Designing a minibinder against the repressor YtrA

An arginine, with a long stem to pack against and a charged tip for hydrogen bonds, projects from a helix in this site on YtrA, an HTH-type transcriptional repressor from Thermotogota.

Target sequence, possibly one domain of the protein: MWLDIDMRSPVPIYDQIKRGVREEIIKGKLKEGDTLPSIREMASQIRVNPNTVARAYRELEMEGTIMARQGLGYIVVSDGEKVRDSMFDTLSEELKEPILRLKKSGISLDKLLEVIENIWKYQS

Starting 63-residue minibinder: MEKPSEEQVKAAEEFARRDPEGLKRAYKIFKEELGVTLEEFLYMFFGDNEELRKEFKKLFENQ

All structures and outcomes here are computed, not measured. Each candidate is built on and compared with the template, the best design so far.

1. Is Q8E+A26S+M44L likely to make the binder stickier? Gln8 (helix 1) hydrogen-bonds to target Glu59, Ala26 (helix 2) grazes target Glu61, Ala68 and Tyr74, and the Met44 backbone (helix 3) bonds to target Arg58. Prediction: Yes, likely stickier, and this becomes the template. Ser26 hydrogen-bonds to target Glu61 and Tyr74, while Glu8 forms a salt bridge with target Arg55 despite lying near Glu59's like charge. The new polar contacts may explain the gain.

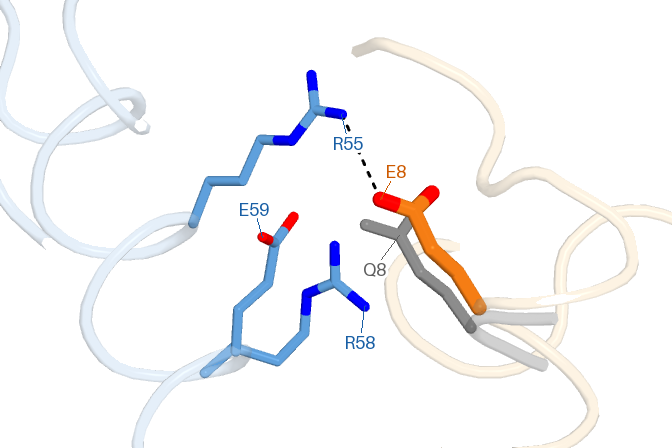
Q8E near target Arg55, Arg58 and Glu59, with the old side chain gray, the new orange and target residues blue. Here and below, any dashes link polar atoms that lie close in one sampled model; the text goes by what most predictions agree on, which may be fewer bonds.

2. How does G22A+L23F change affinity? In helix 2, Gly22 skims target Glu61 and Ala68, and Leu23 has no lasting contact. Prediction: Probably raises it, and both replacements are kept. Ala22 adds only a faint touch on target Met67, so contacts explain little. Alanine may steady the helix.

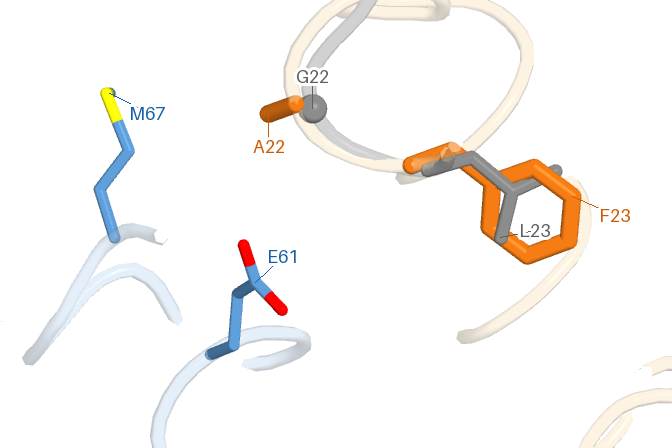
G22A+L23F with target Glu61 and Met67.

3. Does S26E+L44R improve binding? Ser26 hydrogen-bonds to target Glu61 and Tyr74, and the Leu44 backbone to target Arg58. Prediction: No, it makes binding far worse. No reliable pose emerges. Like charges may be responsible, with Glu26 beside target Glu61 and Arg44 beside target Arg58.

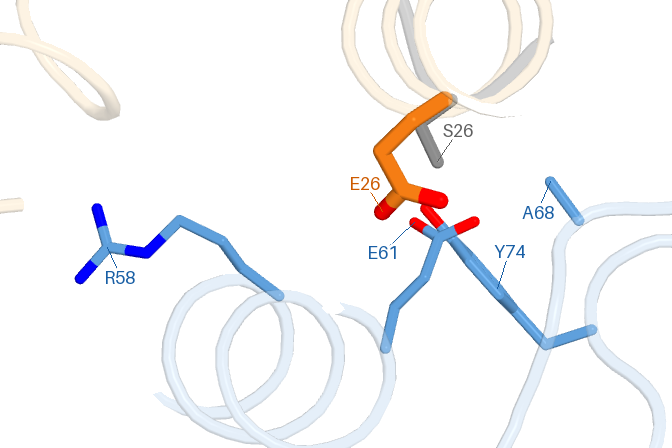
S26E, overlaid on the template's pose, with target Arg58, Glu61, Ala68 and Tyr74.

4. What binding outcome is expected for E33G+F45W? Glu33 (helix 2) hydrogen-bonds to the backbone of target Ile39 and Arg40, while Phe45 (helix 3) rests on target Arg58 and Met62. Prediction: Likely greatly impaired. Trp45 keeps the same partners, but Gly33 hardly reaches the target, suggesting that the lost hydrogen bonds matter.

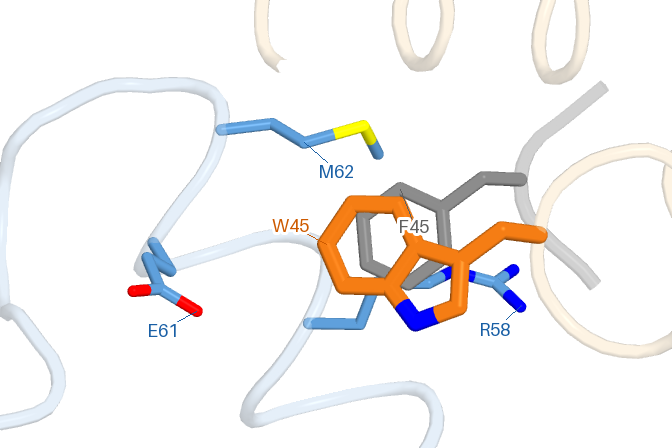
F45W with target Arg58, Glu61 and Met62.

5. Is D19M+R25Y likely to make the binder stickier? Loop residue Asp19 brushes target Met67. Arg25 (helix 2) lies along target Ala68, Arg69 and Gln70, bonding to the Ala68 backbone. Prediction: No, likely far less sticky. The binder's placement becomes uncertain. A rigid ring may fit this stretch less well than an aliphatic chain.

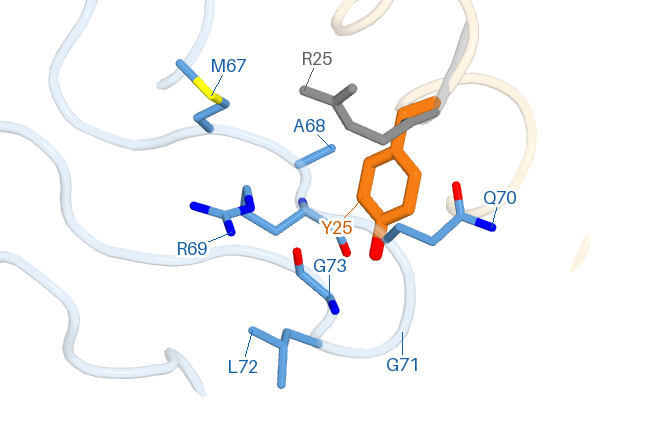
R25Y, overlaid on the template's pose, with target Met67 through Gly73.

6. How does R18K+E33Q+L44I change affinity? Arg18 (helix 1) grazes target Glu61 and Met62, Glu33 holds the target backbone, and Leu44's backbone bonds to target Arg58. Prediction: Probably lowers it sharply. There is no dependable pose, but neutral glutamine may suit the target's backbone NH groups less well than glutamate does.

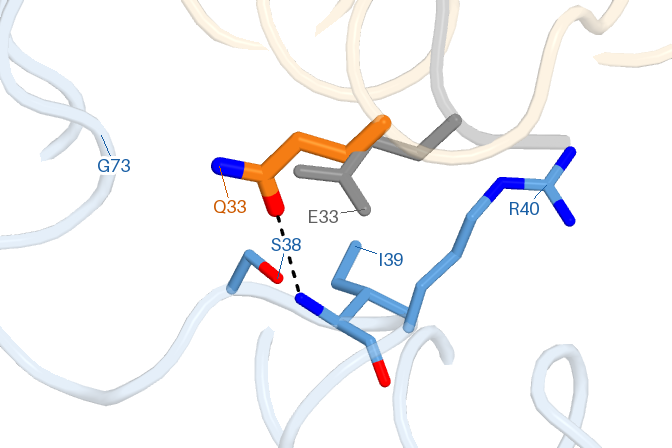
E33Q with target Ser38, Ile39, Arg40 and Gly73.

7. Does E33Q+F45L improve binding? Glu33 engages target Ile39 and Arg40, and Phe45 covers target Arg58 and Met62. Prediction: No, binding is far worse, with no trustworthy pose. The recurrence of E33Q casts suspicion on the lost charge, though the smaller Leu45 could contribute.

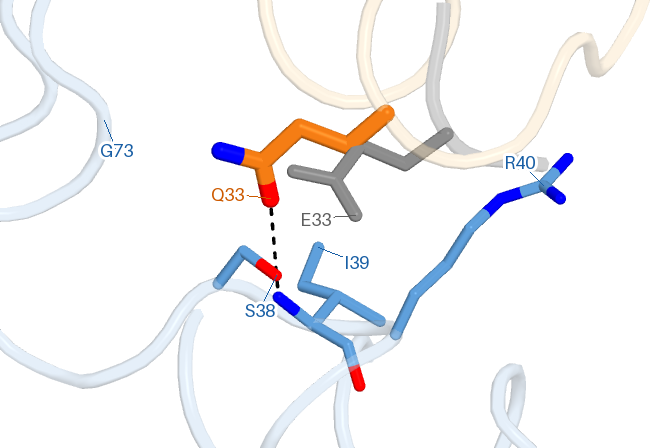
E33Q beside target Ser38, Ile39, Arg40 and Gly73.

8. What binding outcome is expected for E2Y+A22Q+F30D? Loop residue Glu2 forms a salt bridge with target Arg55, Ala22 skims target Glu61, Met67 and Ala68, and Phe30 (helix 2) sits against target Ile39 and Ala54. Prediction: Likely severely impaired. The pose is unresolved. Placing aspartate against a nonpolar patch is one plausible cost, and losing the salt bridge is another.

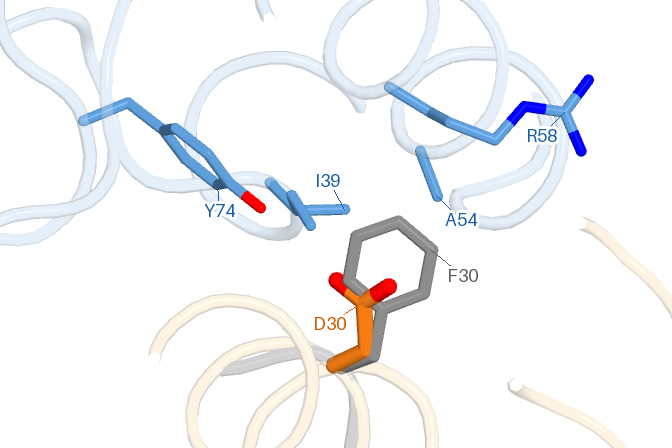
F30D, overlaid on the template's pose, with target Ile39, Ala54, Arg58 and Tyr74.

9. Is D19Y+R25L+F30H likely to make the binder stickier? Asp19 brushes target Met67, Arg25 follows target Ala68 to Gln70, and Phe30 meets target Ile39 and Ala54. Prediction: Yes, likely stickier, and all three enter the template. Tyr19 packs against target Met67, Leu25 covers the same stretch without arginine's hydrogen bond, and His30 both leans on and hydrogen-bonds to target Arg58. Together these seem to outweigh losses that include the binder's Glu8 salt bridge.

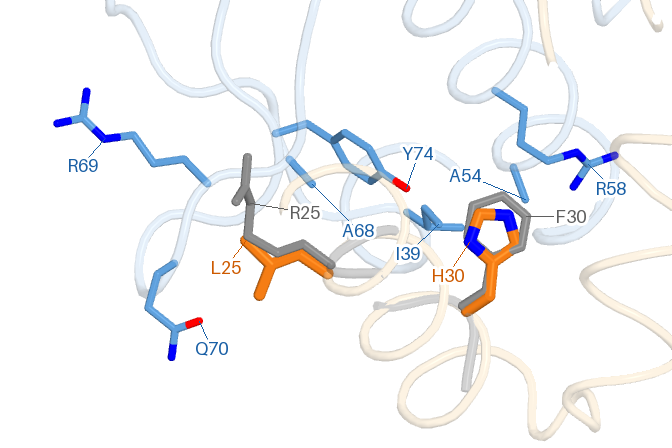
R25L+F30H with target Ile39, Ala54, Arg58, Ala68 to Gln70, and Tyr74.

10. How does E8S+L34W+L44M change affinity? Glu8 lies near target Glu59, Leu34 (helix 2) touches target Pro50, and Leu44 rests on target Arg58. Prediction: Probably lowers it greatly. Ser8 bonds to target Arg58, and Trp34 spreads over target Ile39, Pro50, Asn51 and Ala54, while binder His30 leaves Arg58. Despite its added contacts, the bulky tryptophan may distort the fit.

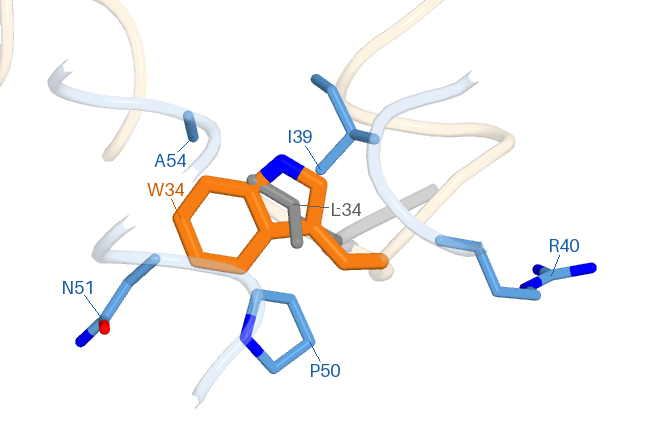
L34W with target Ile39, Arg40, Pro50, Asn51 and Ala54.

11. Does E2Y+Y19D+L44V improve binding? Glu2 pairs with target Arg55, Tyr19 covers target Met67, and Leu44 meets target Arg58. Prediction: No, it makes binding worse. Val44 keeps its contact, but Tyr2 trades the salt bridge for a hydrogen bond and Asp19 scarcely reaches target Met67. Either change could be costly. Binder His30 also leaves target Arg58.

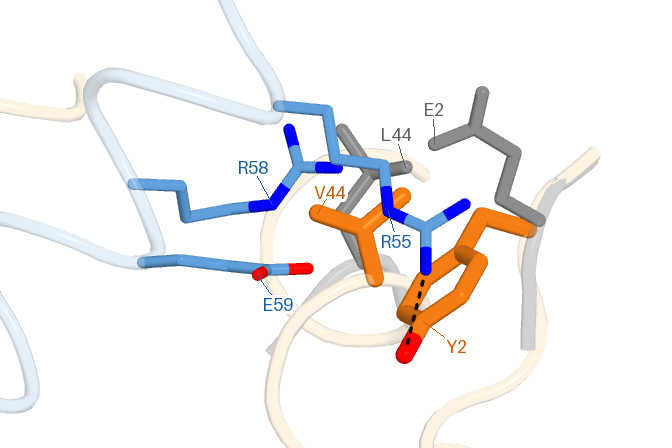
E2Y+L44V with target Arg55, Arg58 and Glu59.

12. What binding outcome is expected for E8N+E33M+F45A? Glu8 neighbors target Glu59, Glu33 bonds to the target backbone, and Phe45 presses on target Arg58 and Met62. Prediction: Likely heavily impaired, with no credible pose. Methionine cannot reproduce glutamate's hydrogen bonds and alanine offers little packing, so both may hurt.

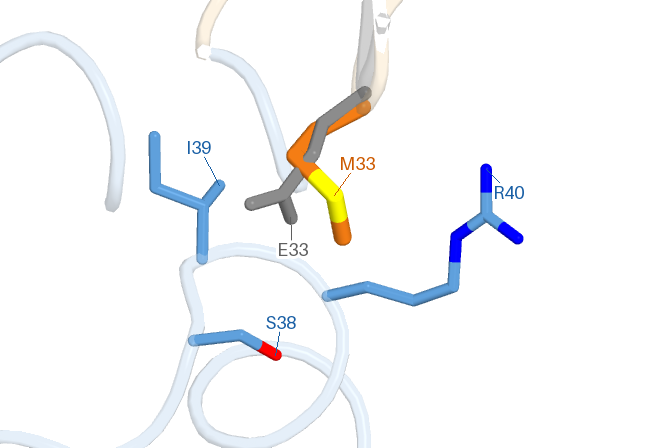
E33M with target Ser38, Ile39 and Arg40.

13. Is F15Y+L44G likely to make the binder stickier? Phe15 (helix 1) lies against target Glu61, and Leu44 against target Arg58. Prediction: No, likely about unchanged, so the template stays. Tyr15 adds a hydrogen bond to target Glu61, Gly44 bonds to target Arg58 through its backbone, and binder His30 leaves that arginine. Gains and losses may cancel, and the His30 shift is apparently tolerable.

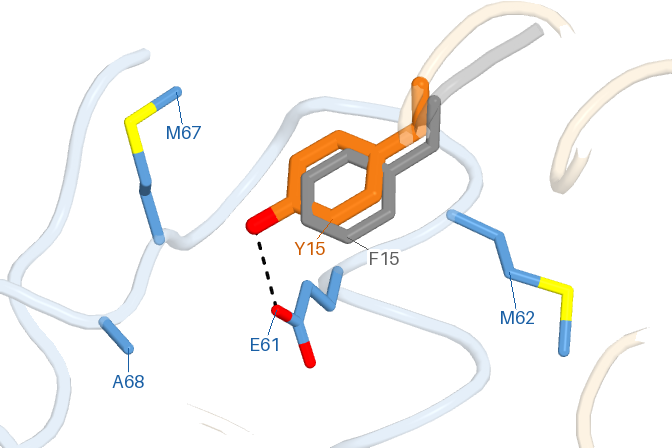
F15Y with target Glu61, Met62, Met67 and Ala68.

14. How does F15K+E33H change affinity? Phe15 contacts target Glu61, and Glu33 holds the backbone of target Ile39 and Arg40. Prediction: Probably lowers it steeply. The binder cannot be placed with confidence. Losing Glu33 is again the suspected cause, although Lys15 may share the blame.

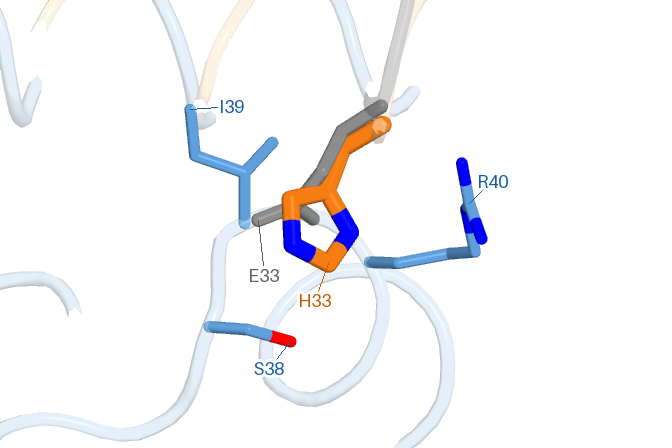
E33H with target Ser38, Ile39 and Arg40.

15. Does A11L+F41M+F45M improve binding? Ala11 (helix 1) grazes target Met62, Phe41 (helix 3) has no consistent contact, and Phe45 spans target Arg58 and Met62. Prediction: Yes, and this becomes the template. Met41 reaches target Arg58, Met45 and Phe15 pack against target Met62, and Leu11 stays marginal. Flexible methionines may fit around these long target side chains better than rings do.

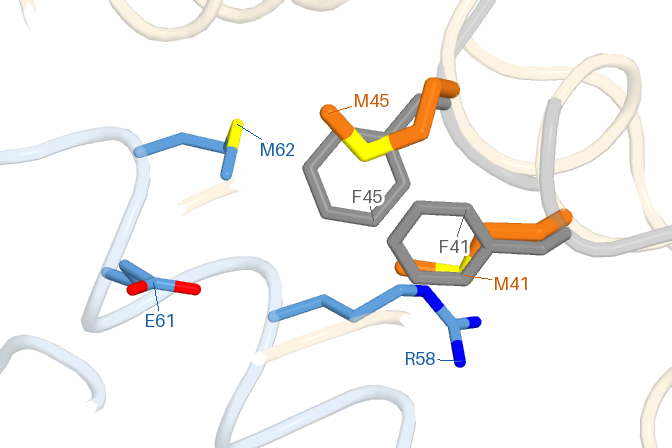
F41M+F45M with target Arg58, Glu61 and Met62.

16. What binding outcome is expected for E8W+F15L+Y19F? Glu8 sits near target Glu59, Phe15 on target Glu61 and Met62, and Tyr19 on target Met67. Prediction: Likely impaired. Trp8 contacts target Glu59, Met62 and Glu63, and Phe19 keeps its partner, but Leu15 loses target Met62. The missing ring at binder position 15 may outweigh the new packing.

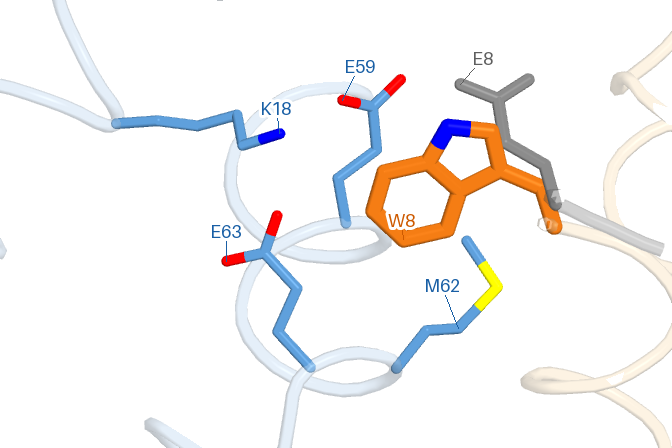
E8W with target Lys18, Glu59, Met62 and Glu63.

17. Is S26E+H30F+L44F likely to make the binder stickier? Ser26 bonds to target Glu61 and Tyr74, while His30 and Leu44 engage target Arg58. Prediction: No, likely far less sticky, with no settled pose. Earlier templates tolerate Phe30, so repulsion between Glu26 and target Glu61, or crowding by Phe44, seems the likelier cause.

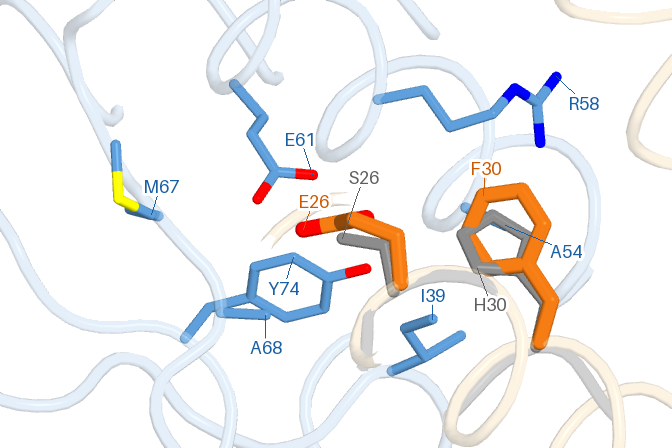
S26E+H30F, overlaid on the template's pose, with target residues including Ile39, Arg58, Glu61 and Tyr74.

Candidate 15 is the best design and is predicted to bind far better than the start. It combines the replacements from candidates 1, 2, 9 and 15.

Final sequence: MEKPSEEEVKLAEEFARRYPEAFKLSYKIHKEELGVTLEEMLYLMFGDNEELRKEFKKLFENQ

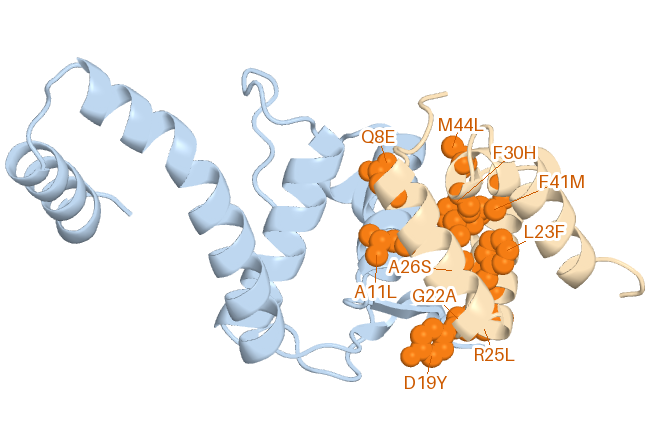
The final complex, with the target pale blue, the binder pale orange and side chains that differ from the start as orange spheres.

Because replacements come in groups, each position's preference is an inference. On binder helix 2, the predictions favor glutamate at 33 for the backbone of target Ile39 and Arg40, a small hydroxyl side chain at 26 for target Glu61 and Tyr74, and histidine at 30 for target Arg58. Leucine suits position 25, along target Ala68 to Gln70, and position 34, against target Ile39 and Pro50.

Elsewhere on the binder, they favor an acid at 2 for target Arg55, aromatic rings at 15 and 19 for target Glu61, Met62 and Met67, and flexible nonpolar chains at 41 and 45 for target Arg58 and Met62. They disfavor designs that replace Glu33, put an acid at 26 or 30, or bring a large ring to 25 or 34.